The target was ecarpholin S, a basic phospholipase A2 homolog from Echis carinatus.

Target sequence: SVVELGKMIIQETGKSPFPSYTSYGCFCGGGERGPPLDATDRCCLAHSCCYDTLPDCSPKTDRYKYKRENGEIICENSTSCKKRICECDKAVAVCLRKNLNTYNKKYTYYPNFWCKGDIEKC

Starting antibody Fv, numbered sequentially along each chain: VH: QVQLVQSGAEVKKPGSSVKVSCKASGGSFDDSIISWVRQAPGQGLEYLGWIVIIHGYAKYNEKFKGRVTITADKSTSTAYMELSSLRSEDTAVYYCARQGLDEDVSGKAGYYWGQGTMVTVSS VL: DVVMTQSPLSLPVTLGQPASISCRSSQSLDGKLSFTPLYWFQQRPGQSPRRLIYKFPDFQSGVPDRFSGSGSGTDFTLKISRVEAEDVGVYYCMQALHFPYTFGQGTKLEIK

The predicted pose of the binder on its target:
Amino acid sequence: SVVELGKMIIQETGKSPFPSYTSYGCFCGGGERGPPLDATDRCCLAHSCCYDTLPDCSPKTDRYKYKRENGEIICENSTSCKKRICECDKAVAVCLRKNLNTYNKKYTYYPNFWCKGDIEKC
Amino acid sequence: QVQLVQSGAEVKKPGSSVKVSCKASGGSFDDSIISWVRQAPGQGLEYLGWIVIIHGYAKYNEKFKGRVTITADKSTSTAYMELSSLRSEDTAVYYCARQGLDEDVSGKAGYYWGQGTMVTVSS
Amino acid sequence: DVVMTQSPLSLPVTLGQPASISCRSSQSLDGKLSFTPLYWFQQRPGQSPRRLIYKFPDFQSGVPDRFSGSGSGTDFTLKISRVEAEDVGVYYCMQALHFPYTFGQGTKLEIK
């Protein structure tokens, strides 16, 4: 759920998800039109695409368990949905961490109508 | 520590305009959202709009769209709110408030208010 | 606009006793990325409002531990476990999910 996702993002990046990622670029916090503005924005597009592979799951509300071993997130779950959601969330948290060096504050609170491209396809 | 200092009280006639300033210090102005909120005497709080300093996008409460303009001057670290076509019901204390664009978990970029600016609209 | 409804509007409390303030929104405030954009402000007589919540339910640095917040969706509560004289003032909730951001009517806390 959004609870586990938010915790993963804090733990990986040291940033508060609000405001740092809830309205970043064209895809962090929603949005459909590209192109993604930078590597961080691409992480968020990929996360949206990951959730799109799970049409019968409830990623925002379904709680799951995870643990850490040597800093790595391990998705430990009893159902296919919980495990797949956890893997999507792990992927974005790691992606955001890898791209902190190019994170740009000018892309926070970015109005969606400034995103002038076509609807991005997965 | 972030501080917001607003311009002094104003007395205005109906139909005129007022421009209230909000000078920021003790933090990165470019990394700010500056909000404007008003409070009529004995009343609650009402949100006017905000501006994202780094890219200049301002968003307005539709109740005030057409009468309110929010701007900023990065060189002086000052935000402005201008309200036109003043009416007696615009009499209020006008506050600016600052929030950061990007926060770490330390909470350094908190939410801070200016001291308020009383605007009185009377004949 | 999202309507924020506070109760009670007037809250007389004996020193040292608990106080509880309710805030209800006309729409769910379930936010993105595990964040609920609900804030509590305290306005002491003659002063600017002061934000109490850093991120729901956590309070900003310098807010006494006797303050706590709870709730989700549409129903939220601010609690003071033991009211002190300095707590007198008007308390506002505010939602910051749906623009324009909106405040509750205020709850006047006073010592009886």

All structures and outcomes described here were computed, and remain predictions untested by experiment.

Round 1 made the replacement heavy E103W in CDR-H3, where glutamate touched target P19 and hydrogen-bonded through its backbone to target S16 and S20. Predicted affinity was essentially unchanged, and the starting design remained the parent sequence. Tryptophan added contact with target F18 and kept the S16 bond but lost the S20 bond, perhaps an even trade.

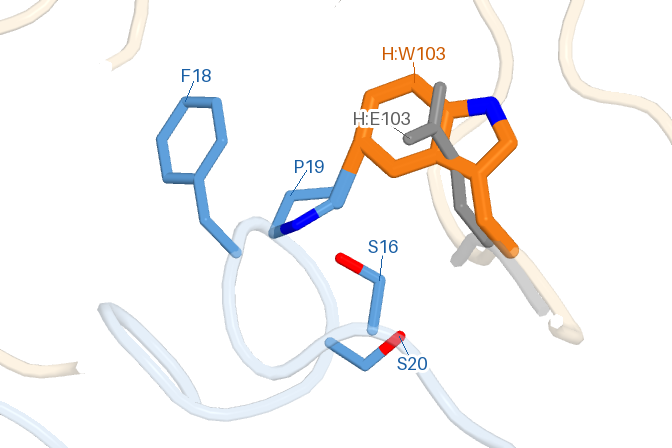
Heavy E103W is shown with the old side chain gray, the new one orange, and target S16, F18, P19 and S20 blue. Here and below, any dashes link polar atoms that lie close in one sampled model; the description keeps to bonds found in a majority of the models.

Round 2 combined heavy D31W/I33F/L101H with light L33F. Heavy D31 had formed a salt bridge with target K105, heavy I33 and L101 touched target Y109, and light L33 lay among target L5, I9 and Y21. The variant scored below the parent sequence and was dropped. The salt bridge vanished and the antibody shifted, with light F33 reaching target C44 and H47, suggesting that the rings together fitted poorly.

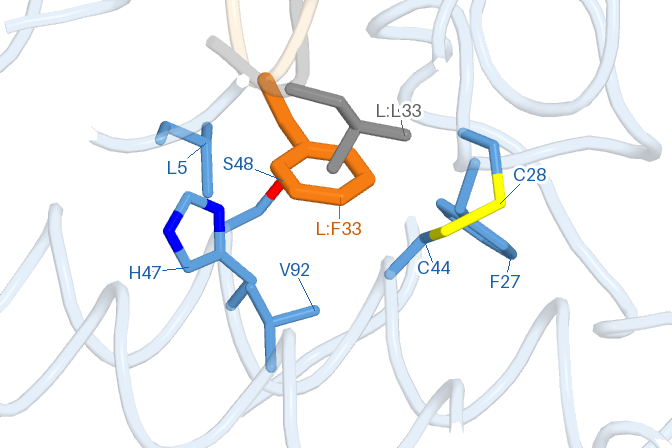
Light L33F is shown near target L5, C28, C44 and H47, with the old binder superimposed on the new pose.

Round 3 paired heavy I33L, beside target Y109, with light A96L, where alanine had no lasting contact. The pair was predicted to stabilize the complex and was kept. Heavy L33 still touched target Y109, light L96 remained unengaged, and heavy D102 gained a salt bridge to target K105, possibly through a small adjustment of the loops.

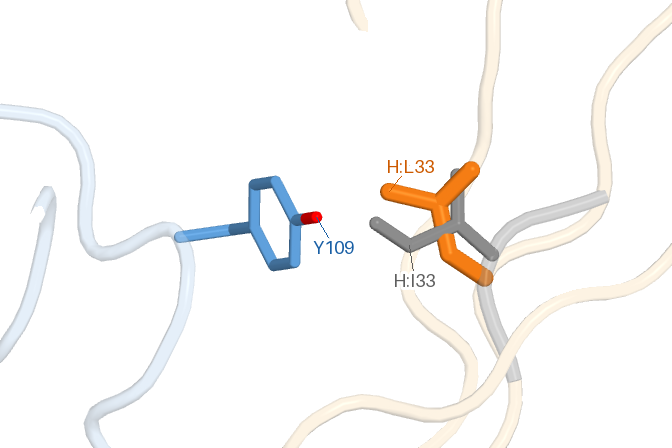
Heavy I33L is shown beside target Y109.

Round 4 tested heavy D102E with light S34A. The aspartate bridged target K15 and K105, while the serine shared a backbone hydrogen bond with target V2. The variant scored level with the parent sequence, which stayed. Heavy E102 bridged only target K15, and light A34 lost the backbone bond but reached target P17. New CDR-L1 packing may have offset the losses.

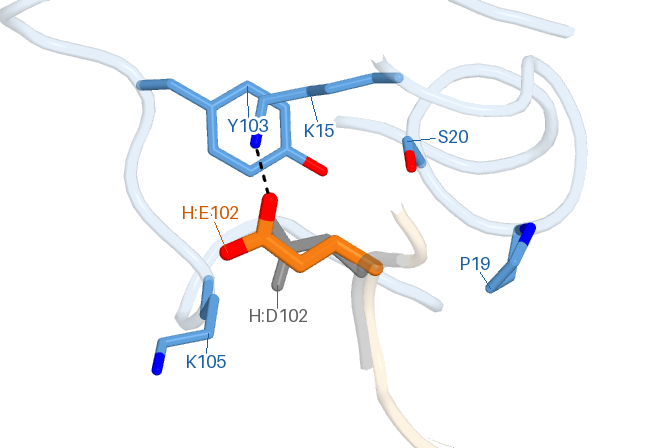
Heavy D102E is shown among target K15, S20, Y103 and K105.

Round 5 introduced heavy I54W/D102V, replacing an isoleucine against target K105 and K106 and the same bridging aspartate. Predicted affinity was lower, and neither was retained. Tryptophan touched only target K106, and valine could form neither salt bridge, a plausible cost on this positively charged patch.

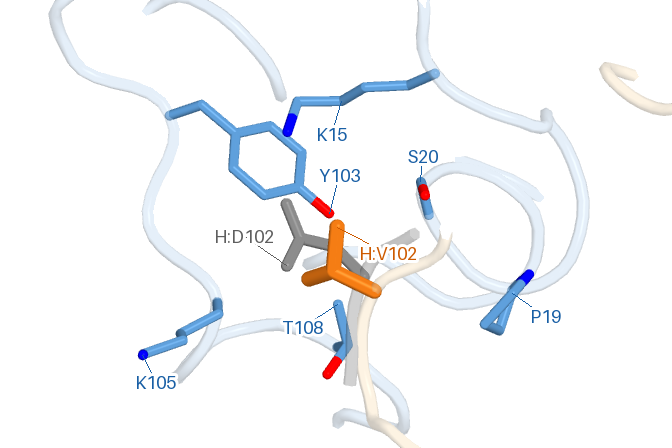
Heavy D102V is shown near target K15, Y103 and K105.

Round 6 joined heavy D102E, between target K15 and K105, to light P37I/F56V/Y101R, at positions without persistent contacts. This set was predicted to boost binding and entered the parent sequence. Glutamate held both salt bridges this time, light R101 hydrogen-bonded to target Y109, and light L96 took over from light F35 against target F18. The added hydrogen bond may have helped, although no replacement was isolated.

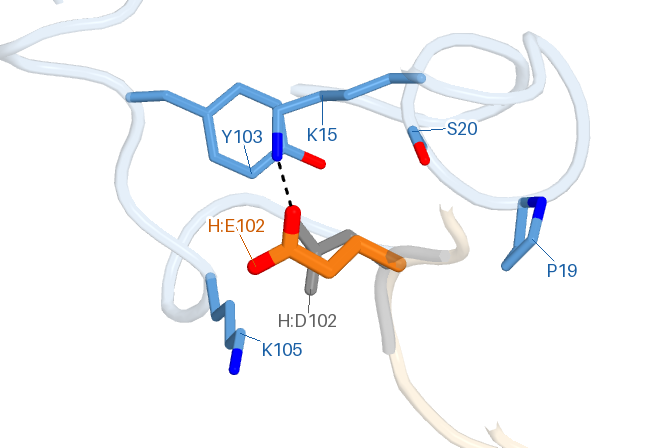
Heavy D102E is shown with target K15, P19, S20, Y103 and K105.

Round 7 made heavy L101Y, where leucine rested against target T108 and Y109. It scored far below the parent sequence and was discarded. Tyrosine additionally reached target K105, but hydrogen bonds from heavy H55 to target T108 and heavy Q99 to target Y109 disappeared. The larger ring probably disturbed its neighbors.

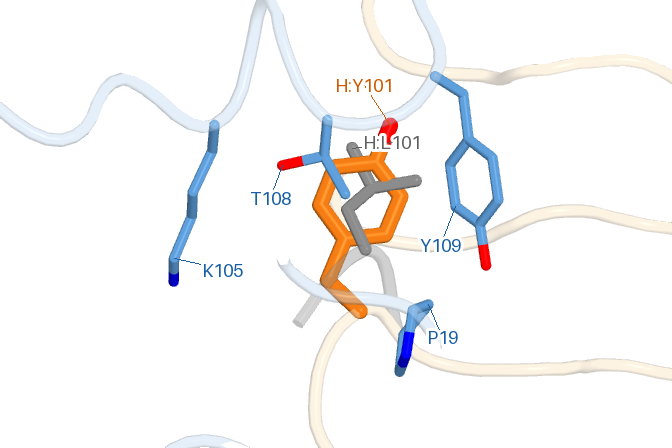
Heavy L101Y is shown with target K105, T108 and Y109.

Round 8 tried light T36S, at a CDR-L1 position with no consistent target contact. Predicted affinity was slightly higher, and serine was carried forward. It made no steady contact either, though light K32 gained a hydrogen bond to target S48 and light L33 left target L5. Any benefit was presumably indirect.

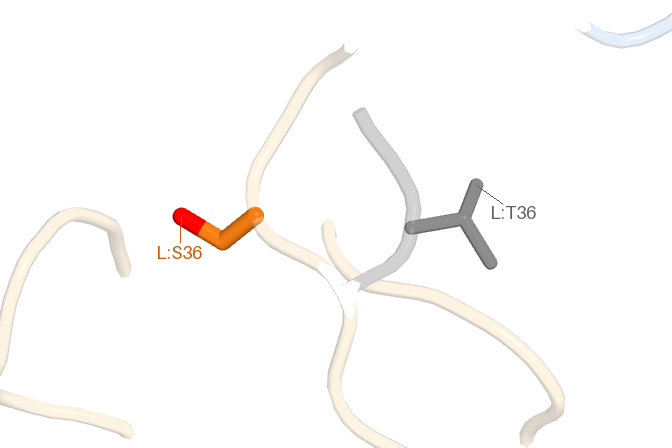
Light T36S is shown with the old binder superimposed on the new pose and no target residue nearby.

Round 9 coupled heavy D104L with light S34A. The aspartate only grazed target G14, K15 and S16, and the serine touched target P17. The pair was predicted to destabilize the complex greatly and was rejected. The antibody could not be placed reliably, leaving no contacts to explain the result.

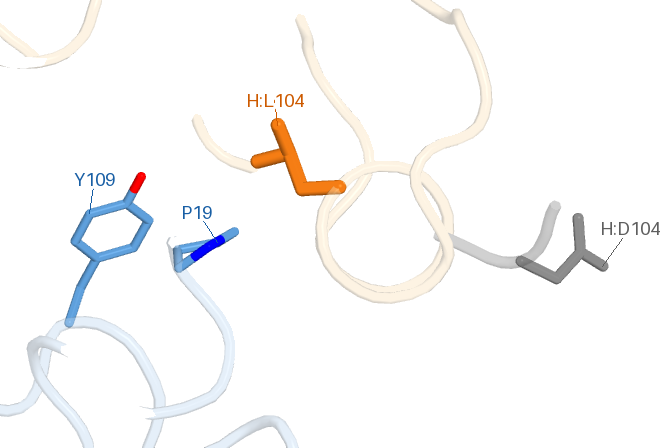
Heavy D104L is shown near target P19 and Y109, with the old binder superimposed on the new pose.

Round 10 made light I37T, where isoleucine now lay against target F18. Predicted binding hardly changed, and the parent sequence stood. Threonine preserved the contact, perhaps because it shares isoleucine's branching next to the backbone.

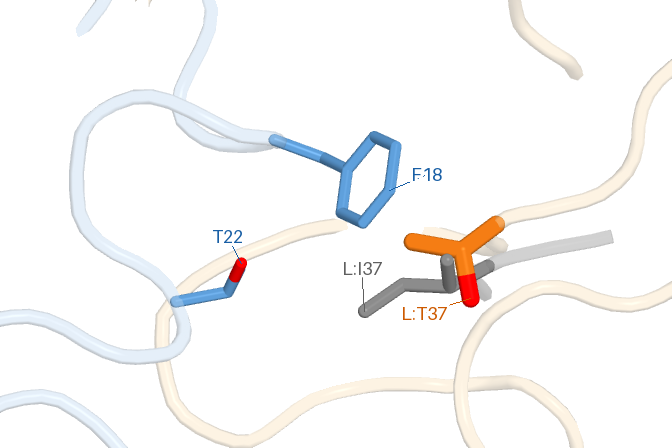
Light I37T is shown beside target F18 and T22.

Round 11 combined heavy Q99R/E102D with light I37A/R101I. Heavy Q99 and light R101 had hydrogen-bonded to target Y109, heavy E102 bridged target K15 and K105, and light I37 touched target F18. The set was predicted to diminish binding and was dropped. The new residues preserved these interactions except for light I101, whose side chain cannot hydrogen-bond, making it one possible cause.

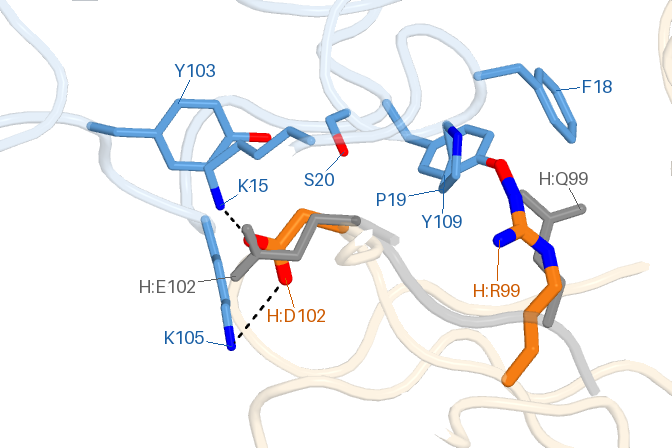
Heavy Q99R/E102D is shown with target K15, F18, P19, K105 and Y109.

Round 12 tested heavy L33I alone, restoring the original residue beside target Y109. It scored below the parent sequence, so leucine stayed. Both isomers touched the tyrosine, suggesting that leucine's shape suited the site better and had contributed in round 3.

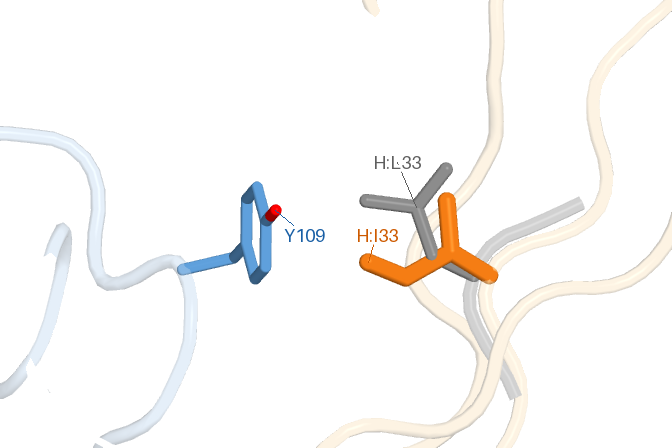
Heavy L33I is shown beside target Y109.

Round 13 brought together heavy H55Y/Q99R/E102D and light K32Y. The histidine had hydrogen-bonded to the backbone of target T108 and Y109, the glutamine to target Y109 and the lysine to target S48, while the glutamate held both salt bridges. Predicted affinity was lower, and the set was discarded. Heavy Y55 bonded to the backbone of target K106 instead, and the earlier hydrogen bonds and the bridge to target K105 were lost. The new packing apparently did not compensate.

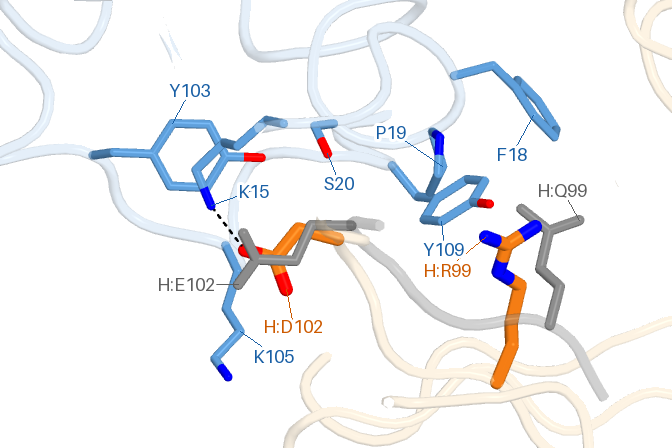
Heavy Q99R/E102D is shown near target K15, P19, K105 and Y109.

Round 14 paired heavy D104I, at the fringe of target G14 to S16, with light F35G, removing a ring that touched target G6 and I10. The pair was predicted to diminish binding sharply and was not kept. Isoleucine lay against target K15, P19 and S20, and glycine merely brushed target V2. Several CDR-H2 contacts were lost, hinting at a disturbance across the interface.

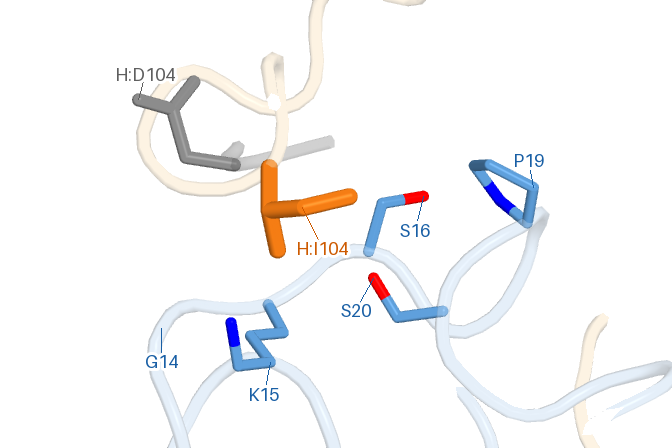
Heavy D104I is shown with target K15, S16, P19 and S20.

Round 15 made light S34A/F35G, replacing the serine against target P17 and the same phenylalanine. The variant scored slightly above the parent sequence and succeeded it. Alanine still touched target P17 and glycine made almost no contact, so the contacts did not explain the gain. Tolerance of both replacements did, however, implicate the loss of heavy D104 in rounds 9 and 14. That aspartate may have supported the loop's shape or complemented nearby target K15.

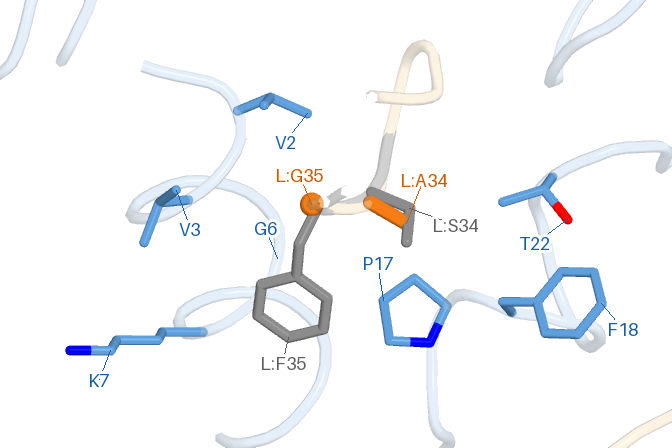
Light S34A/F35G is shown near target V2, G6 and P17.

Round 16 combined heavy G56D, where glycine had no stable contact, with light D30L, where aspartate touched target V2. Predicted affinity was about the same, and neither was adopted. Leucine also touched target V2 and heavy D56 stayed unengaged, suggesting little preference at these positions.

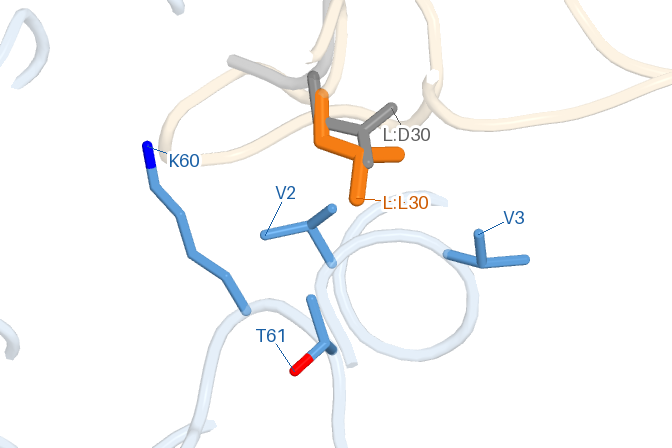
Light D30L is shown near target V2, V3, K60 and T61.

The best design was that of round 15, which carried heavy I33L/D102E and light S34A/F35G/T36S/P37I/F56V/A96L/Y101R. It scored far above the start, and its interface was modelled with confidence.

Final sequence: VH: QVQLVQSGAEVKKPGSSVKVSCKASGGSFDDSLISWVRQAPGQGLEYLGWIVIIHGYAKYNEKFKGRVTITADKSTSTAYMELSSLRSEDTAVYYCARQGLEEDVSGKAGYYWGQGTMVTVSS VL: DVVMTQSPLSLPVTLGQPASISCRSSQSLDGKLAGSILYWFQQRPGQSPRRLIYKVPDFQSGVPDRFSGSGSGTDFTLKISRVEAEDVGVYYCMQLLHFPRTFGQGTKLEIK

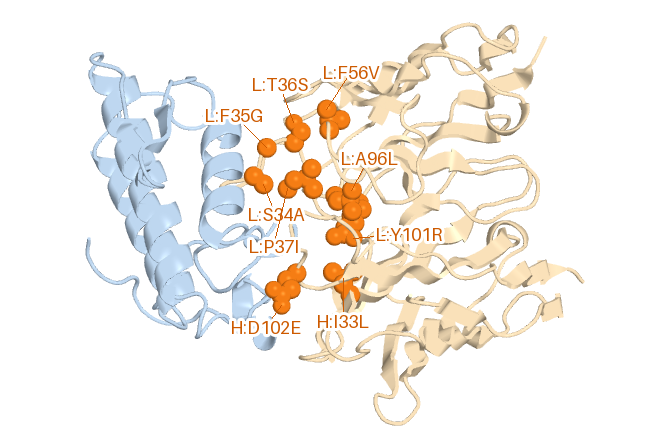
The final complex is shown with the target pale blue, the binder pale orange and the replaced side chains as orange spheres.

Overall, the predictions favored surrounding target Y109 with hydrophobic side chains at heavy L33, W50 and V52, and hydrogen-bonding partners at heavy Q99 and light R101. They favored acidic residues at heavy 31 and 102 against target K105, the latter also reaching target K15, and backbone hydrogen bonds from heavy 103 to target S16 and S20. Heavy H55 bonded to the target backbone at T108 and Y109, while aromatic heavy Y57 covered target P111, F113 and W114. Light I37, Y39 and L96 enclosed target F18, light L33 lay against target I9 and Y21, and small residues sufficed at light 34 to 36.

The predictions argued most strongly against tyrosine at heavy 101 and, by inference, hydrophobic replacements of heavy D104. They also disfavored isoleucine at heavy 33 and combinations that gave up several polar interactions for added bulk.